How does a binder grip a surface where small greasy patches sit among charged and polar groups? This site, on a carboxypeptidase regulatory-like domain-containing protein from Rubinisphaera, mixes valine, leucine and methionine with arginine, glutamate, asparagine and serine. Covering the first kind pays, while burying the second without partners costs energy.

Target sequence: MAACLLALSCVTGCGGGDGPELATVSGTVTLNGQPLHGAVVTFLPKSGGRPAMANTDEDGHFKLNYSSTEMGGVAGSNTVRVSKQEAKPDGSGQQELIPEKYNEQSSLEYEVKPGRNDFEISLESK

Starting nanobody: EVQLVESGGGLVQPGGSLRLSCAASGRTISTYYMGWFRQAPGQEREFVALINPSGRIRDYSDSAKGRFTISRDNAKNTVYLQMNSLKPEDTGVYFCAAIDTGPVFKMYWGQGTQVTVSS

Folding the sequences together gives this model.
Amino acid sequence: MAACLLALSCVTGCGGGDGPELATVSGTVTLNGQPLHGAVVTFLPKSGGRPAMANTDEDGHFKLNYSSTEMGGVAGSNTVRVSKQEAKPDGSGQQELIPEKYNEQSSLEYEVKPGRNDFEISLESK
Amino acid sequence: EVQLVESGGGLVQPGGSLRLSCAASGRTISTYYMGWFRQAPGQEREFVALINPSGRIRDYSDSAKGRFTISRDNAKNTVYLQMNSLKPEDTGVYFCAAIDTGPVFKMYWGQGTQVTVSS
Repeated sequence: MAACLLALSCVTGCGGGDGPELATVSGTVTLNGQPLHGAVVTFLPKSGGRPAMANTDEDGHFKLNYSSTEMGGVAGSNTVRVSKQEAKPDGSGQQELIPEKYNEQSSLEYEVKPGRNDFEISLESK
Repeated sequence: EVQLVESGGGLVQPGGSLRLSCAASGRTISTYYMGWFRQAPGQEREFVALINPSGRIRDYSDSAKGRFTISRDNAKNTVYLQMNSLKPEDTGVYFCAAIDTGPVFKMYWGQGTQVTVSS
């Protein structure tokens, strides 16, 4: 056990059934220059694999979650979406507050480098 | 806790179609992101599709784009995956996931439904 795991530290990035390389991803989201609270940020890796997600706090800060137990996002290029939902006044469901160009039709891309990443995501409502 | 039960899997020939359903109970899923994942024997569980609470924002893996469609019916507390143009490579157990992106990030999983694509 120990020899296999510790002695082969140089092969920990090789894969062989392991998940993708994860990197620490945090950042701040603003809408029209103001912190965007309660938004969901999604990083969908172009290399394939599962999206990493986070909610923004009261200051617009987020830290990506890969799973319930793992933090981070997949290294490489990621398509990024930002969404904030609220209940419709007529009770018919949810409405999206963020322009489609940052979610449904998003072309936002960020390169996630190995190690630590901190992104500033500045959105405009027009 | 939310409980998720998948259904609709089965045996189908290449080029065929299947519609998977994921019925949720215990809590409403109207505020959750919902996803479909799959796992072939001997492989890691892989992402297939993701849908936001309103159903307007949908993301797909490269292998699913153009062939699969995720949708949701919040009134029925149910999520669907329409799978068209199925290939043998799509064979595996398909899992529904409910994703709570709140202050404590949490994922809930169903037990899965088998999809087999072979001639």

All structures and binding outcomes here are computed predictions rather than measurements. Residues are numbered sequentially, without an antibody scheme. Each mutant is made from, and compared with, the parent sequence, meaning the best design so far.

## Mutant 1

Is Arg56Pro/Phe105His likely to hurt the interaction? Prediction: Yes, badly.

In the parent, binder Arg56 in CDR2 forms salt bridges with target Glu100 and Glu104, while Phe105 in CDR3 rests against target Asn65 and Ser67. The mutant cannot be placed reliably on the target, and either swap could be responsible.

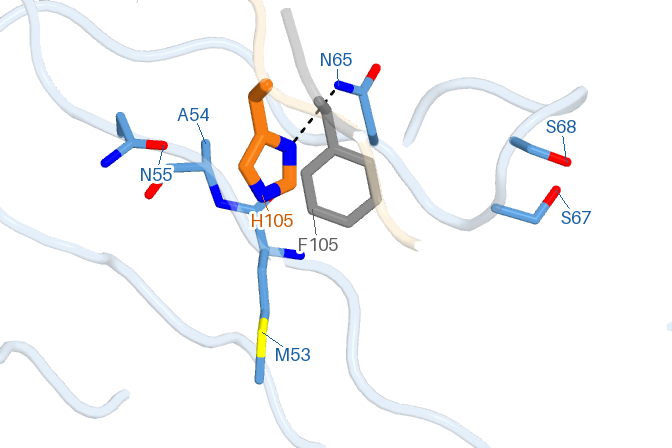
Phe105His, with the old side chain gray, the new one orange, and target residues including Asn65 and Ser67 blue. In every panel, a dashed line is a polar contact in that particular model; the text goes by what most predictions agree on, which may be fewer bonds.

## Mutant 2

True or false: Phe105Val would outperform the parent sequence? Prediction: False, it would fall far short.

No dependable binding geometry emerges. Valine is hydrophobic, but probably cannot replace the ring's broad contact with target Asn65 and Ser67.

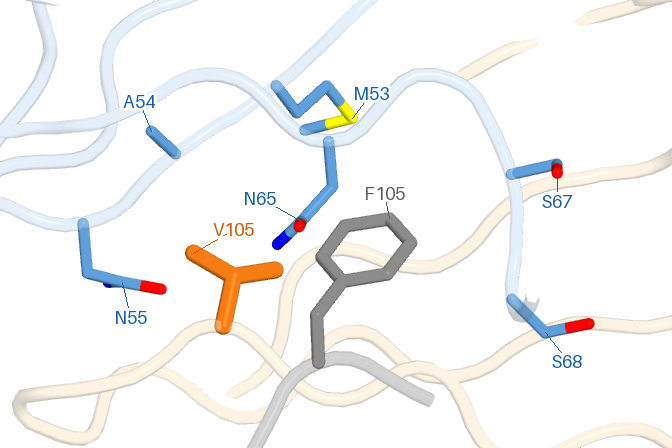
Phe105Val beside target Asn65, Ser67 and Ser68.

## Mutant 3

Does Asp59Trp/Thr101Lys weaken binding? Prediction: Yes, it does.

Binder Asp59 in CDR2 touches target Leu44 and pairs with Arg81, while Thr101 in CDR3 lies against target Val40 and Met53. Losing the acid or putting a charge on that greasy patch could each hurt, but the mutant's placement is uncertain.

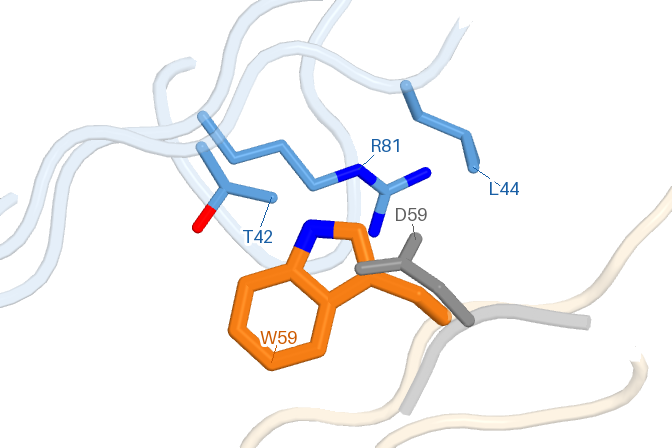
Asp59Trp near target Thr42, Leu44 and Arg81.

## Mutant 4

Would Ser54Tyr/Ile99Trp make the complex more or less stable? Prediction: Much less stable.

Binder Ser54 in CDR2 only grazes target Gln85 and Gln94, and Ile99 in CDR3 meets target Met53. Both replacements are bulkier, so crowding is plausible, though there is no trustworthy structure to show it.

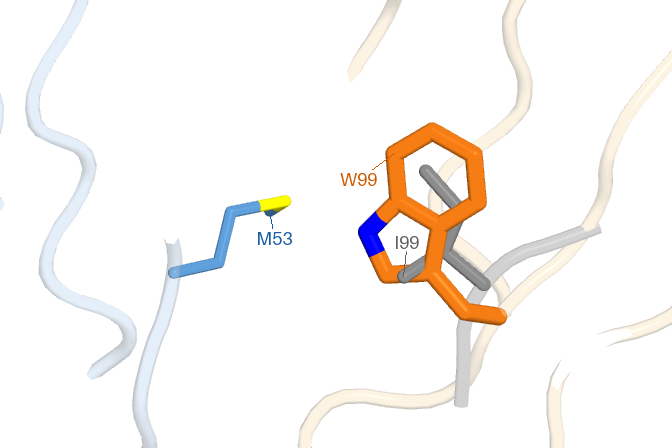
Ile99Trp by target Met53, with the mutant overlaid on the parent's pose.

## Mutant 5

Is the effect of Ser54Val on affinity positive, negative or null? Prediction: About null.

Valine turns serine's glancing touch into packing against target Gln85 and Gln94. Those polar side chains may offer little reward for a greasy neighbor, and the swap is not kept.

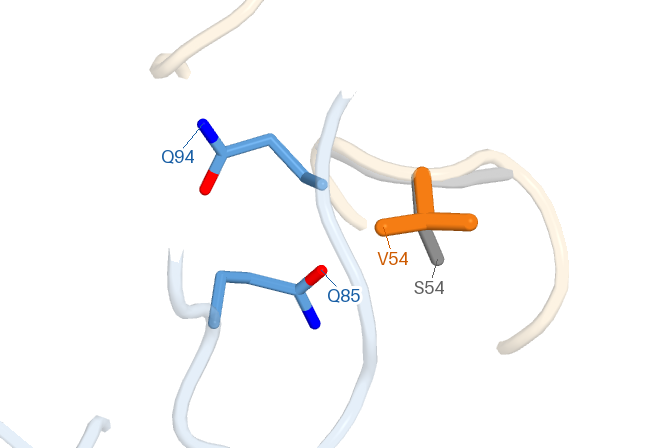
Ser54Val next to target Gln85 and Gln94.

## Mutant 6

Is Asp59Glu likely to harm the interaction? Prediction: Yes, it is.

The charge survives, yet the mutant finds no convincing fit. The salt bridge to target Arg81, beside Leu44, probably depends on aspartate's shorter reach as well.

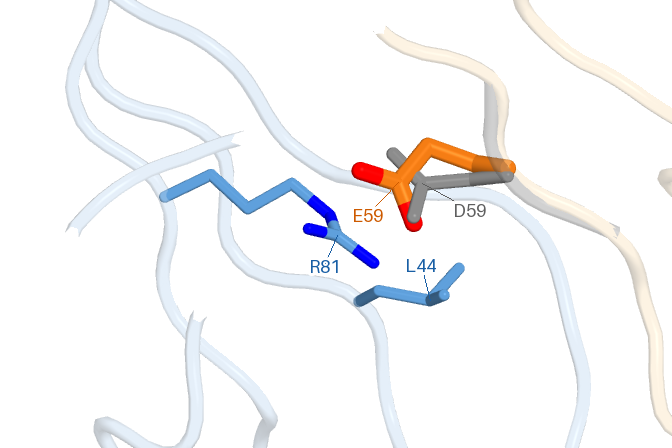
Asp59Glu near target Leu44 and Arg81, superimposed on the parent's pose.

## Mutant 7

True or false: Asp59Trp/Phe105Leu would bind better than the parent sequence? Prediction: False, it would bind worse.

The pair removes both the acid facing target Arg81 and the ring against target Asn65 and Ser67. The modelled arrangement is unreliable, and the two effects cannot be separated here.

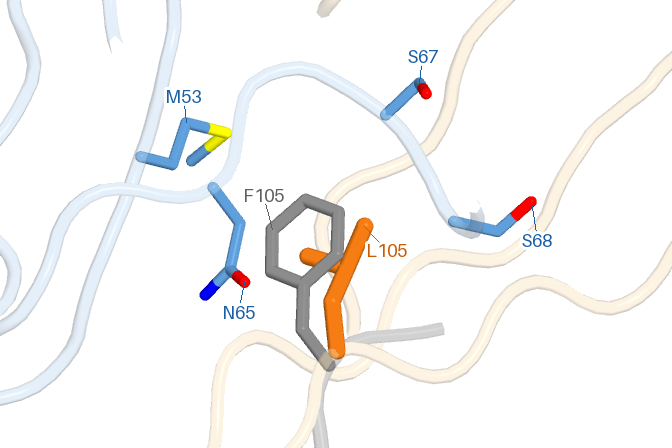
Phe105Leu among target Met53, Asn65, Ser67 and Ser68.

## Mutant 8

Does Phe105Ile weaken binding? Prediction: Yes.

Isoleucine is larger than valine but still offers no flat face to target Asn65 and Ser67. Shape may matter more than greasiness, although the new contacts are uncertain.

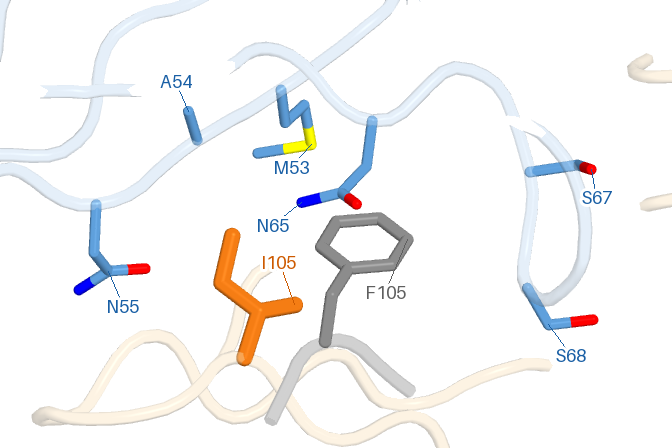
Phe105Ile with target Asn65, Ser67 and Ser68.

## Mutant 9

With Thr101Ser, would the complex be more or less stable? Prediction: Far less stable.

Serine keeps the hydroxyl and drops a methyl group. No clear docking results, but the loss suggests that this methyl matters against target Val40 and Met53.

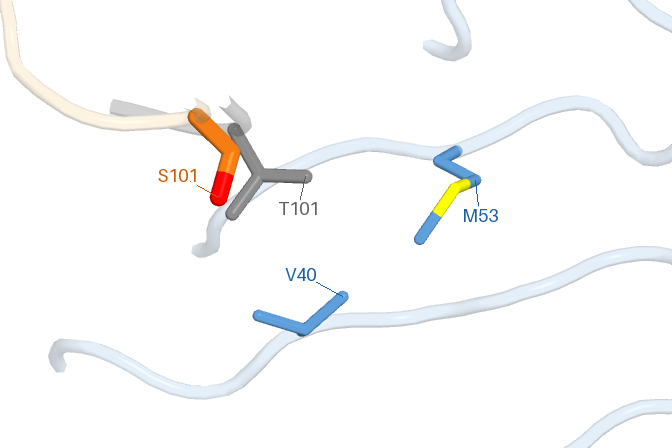
Thr101Ser by target Val40 and Met53, overlaid on the parent's pose.

## Mutant 10

Is the effect of Phe105Leu alone positive, negative or null for affinity? Prediction: Strongly negative.

Leucine, too, seems a poor substitute for the ring against target Asn65 and Ser67. The drop is larger than when Asp59Trp accompanies it, and with neither mutant reliably placed, contacts cannot explain why.

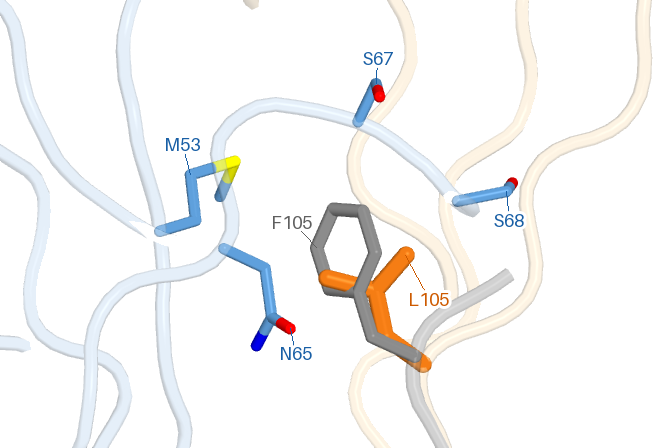
Phe105Leu near target Asn65 and Ser67, superimposed on the parent's pose.

## Mutant 11

Is Met107Val likely to hurt binding? Prediction: Yes, it likely does.

Binder Met107 in CDR3 leans on target Arg50 and makes a backbone hydrogen bond to target Ser68. Short, branched valine may lack the reach for this spot, though its position is unresolved.

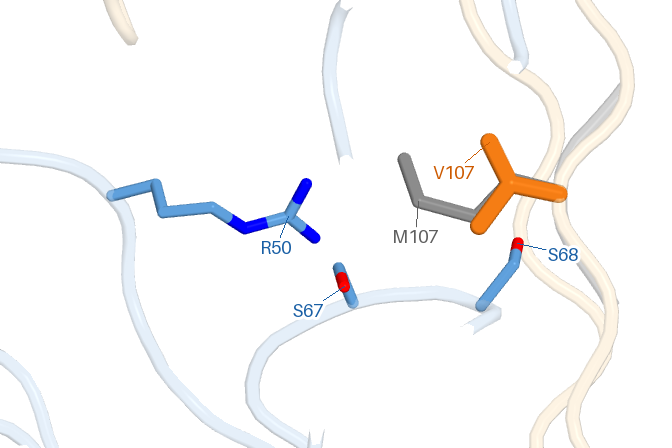
Met107Val beside target Arg50, Ser67 and Ser68.

## Mutant 12

True or false: Pro53Thr/Thr101Val would outperform the parent sequence? Prediction: True, by a wide margin.

Binder Val101 keeps threonine's contacts with target Val40 and Met53, adds Ala54, and gains a backbone hydrogen bond to target Asn55. Trading a hydroxyl for a methyl plausibly suits this hydrophobic patch. In CDR2, binder Pro53 has no lasting contact, and its replacement just brushes target Gln85. Removing proline could also relax that loop, so neither swap earns sole credit. Both enter the parent sequence.

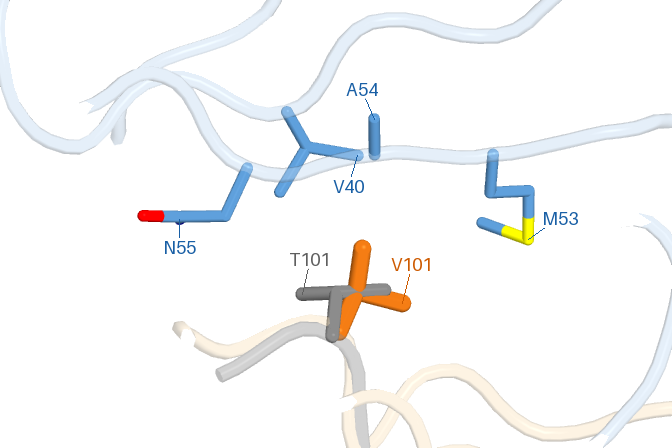
Thr101Val with target Val40, Met53, Ala54 and Asn55.

## Mutant 13

Does Met107Glu weaken binding? Prediction: No, it strengthens it.

In the updated parent, binder Met107 offers only its backbone hydrogen bond to target Ser68. Glutamate keeps that, forms a salt bridge with target Arg50, settles against Ser67 and Ser68, and hydrogen-bonds to Ser68's backbone and side chain. These polar partners apparently outweigh a lost contact between binder Ile99 and target Met53. The swap is carried forward.

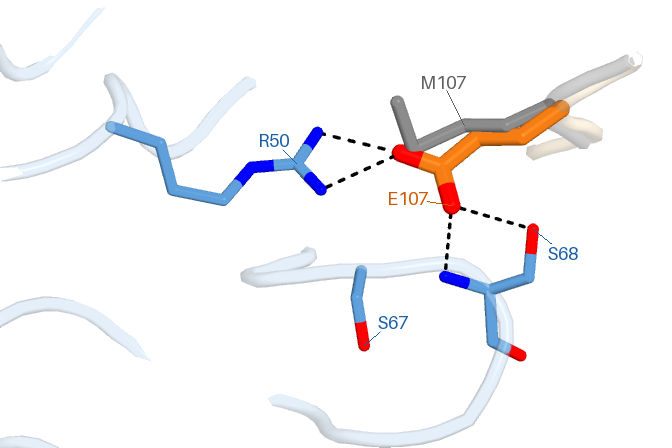
Met107Glu beside target Arg50, Ser67 and Ser68.

## Mutant 14

Would Phe105Ala leave the complex more or less stable? Prediction: Much less stable.

Binder Phe105 now covers target Asn65, Ser67 and Ser68, whereas alanine reaches only Asn65. Binder Glu107 also loses its hydrogen bonds to target Ser68, suggesting that the ring positions this stretch of CDR3.

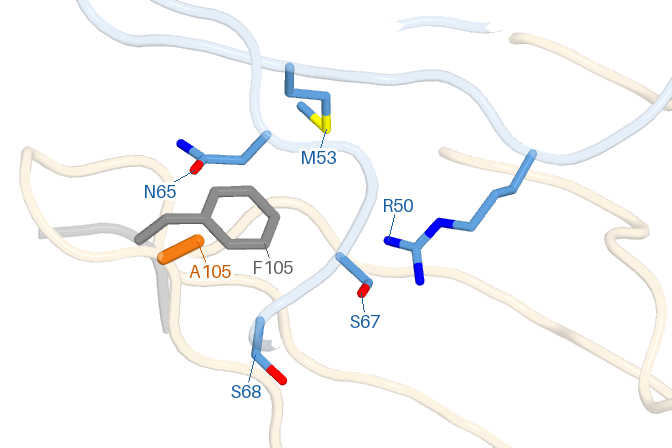
Phe105Ala near target Arg50, Asn65, Ser67 and Ser68.

## Mutant 15

Is Tyr33His positive, negative or null for affinity? Prediction: Roughly null.

Either ring at this CDR1 position contacts target Val40 and Met53. Elsewhere, binder Asp59 picks up target Pro51, and binder Ile99 and Phe105 pick up target Met53, but Glu107 loses its backbone hydrogen bond to target Ser68. These shifts may cancel, and tyrosine stays.

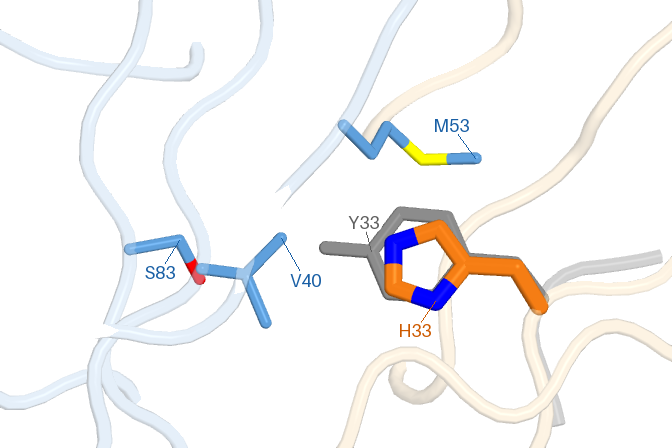
Tyr33His with target Val40, Met53 and Ser83.

## Mutant 16

Is Ile57Leu/Phe105Ser likely to hurt the interaction? Prediction: Yes, severely.

At binder position 57 in CDR2, leucine keeps target Asn103 but trades Arg81 for Glu104. Binder Ser105 retains only target Asn65, and Glu107's hydrogen bonds to target Ser68 vanish. Binder Ser54 gains a hydrogen bond to target Gln85 and Ile99 regains target Met53, apparently without compensating. The resemblance to Phe105Ala points toward the missing ring, but Ile57Leu is never tested alone.

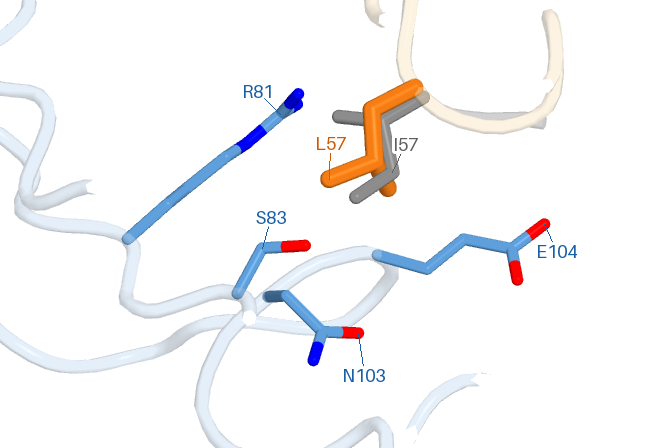
Ile57Leu among target Arg81, Ser83, Asn103 and Glu104.

## What this target wants

The best design is Pro53Thr/Thr101Val/Met107Glu, which has a confidently modelled interface and is predicted to bind far better than the starting nanobody.

Final sequence: EVQLVESGGGLVQPGGSLRLSCAASGRTISTYYMGWFRQAPGQEREFVALINTSGRIRDYSDSAKGRFTISRDNAKNTVYLQMNSLKPEDTGVYFCAAIDVGPVFKEYWGQGTQVTVSS

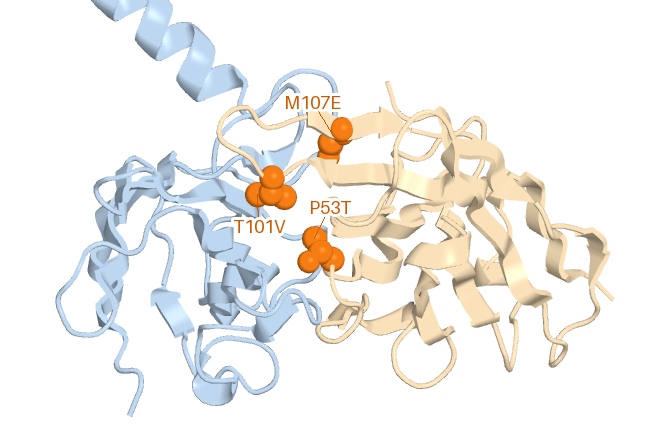
The final complex, with the target pale blue, the binder pale orange, and side chains that differ from the start as orange spheres.

The predictions favor hydrophobic cover for target Val40, Pro51 and Met53, supplied by binder Tyr33, Leu50 and Val101, the last tested only alongside Thr53. Framework Phe37 and Phe47 rest on the target's Arg50 loop, and binder Ile57 meets target Arg81 and Asn103.

Around that patch, they favor acids matched to the target's arginines: a short aspartate at binder position 59 for Arg81, and a glutamate at 107 for Arg50 and nearby Ser68. Binder position 105 calls for phenylalanine's large, flat ring, since every mutant replacing it is predicted to fare worse.

Binder positions 33 and 54 accept histidine and valine, respectively, with little expected change. The swaps to avoid are those that remove the phenyl ring at 105, lengthen the acid at 59, trim 101 to serine or put valine at 107.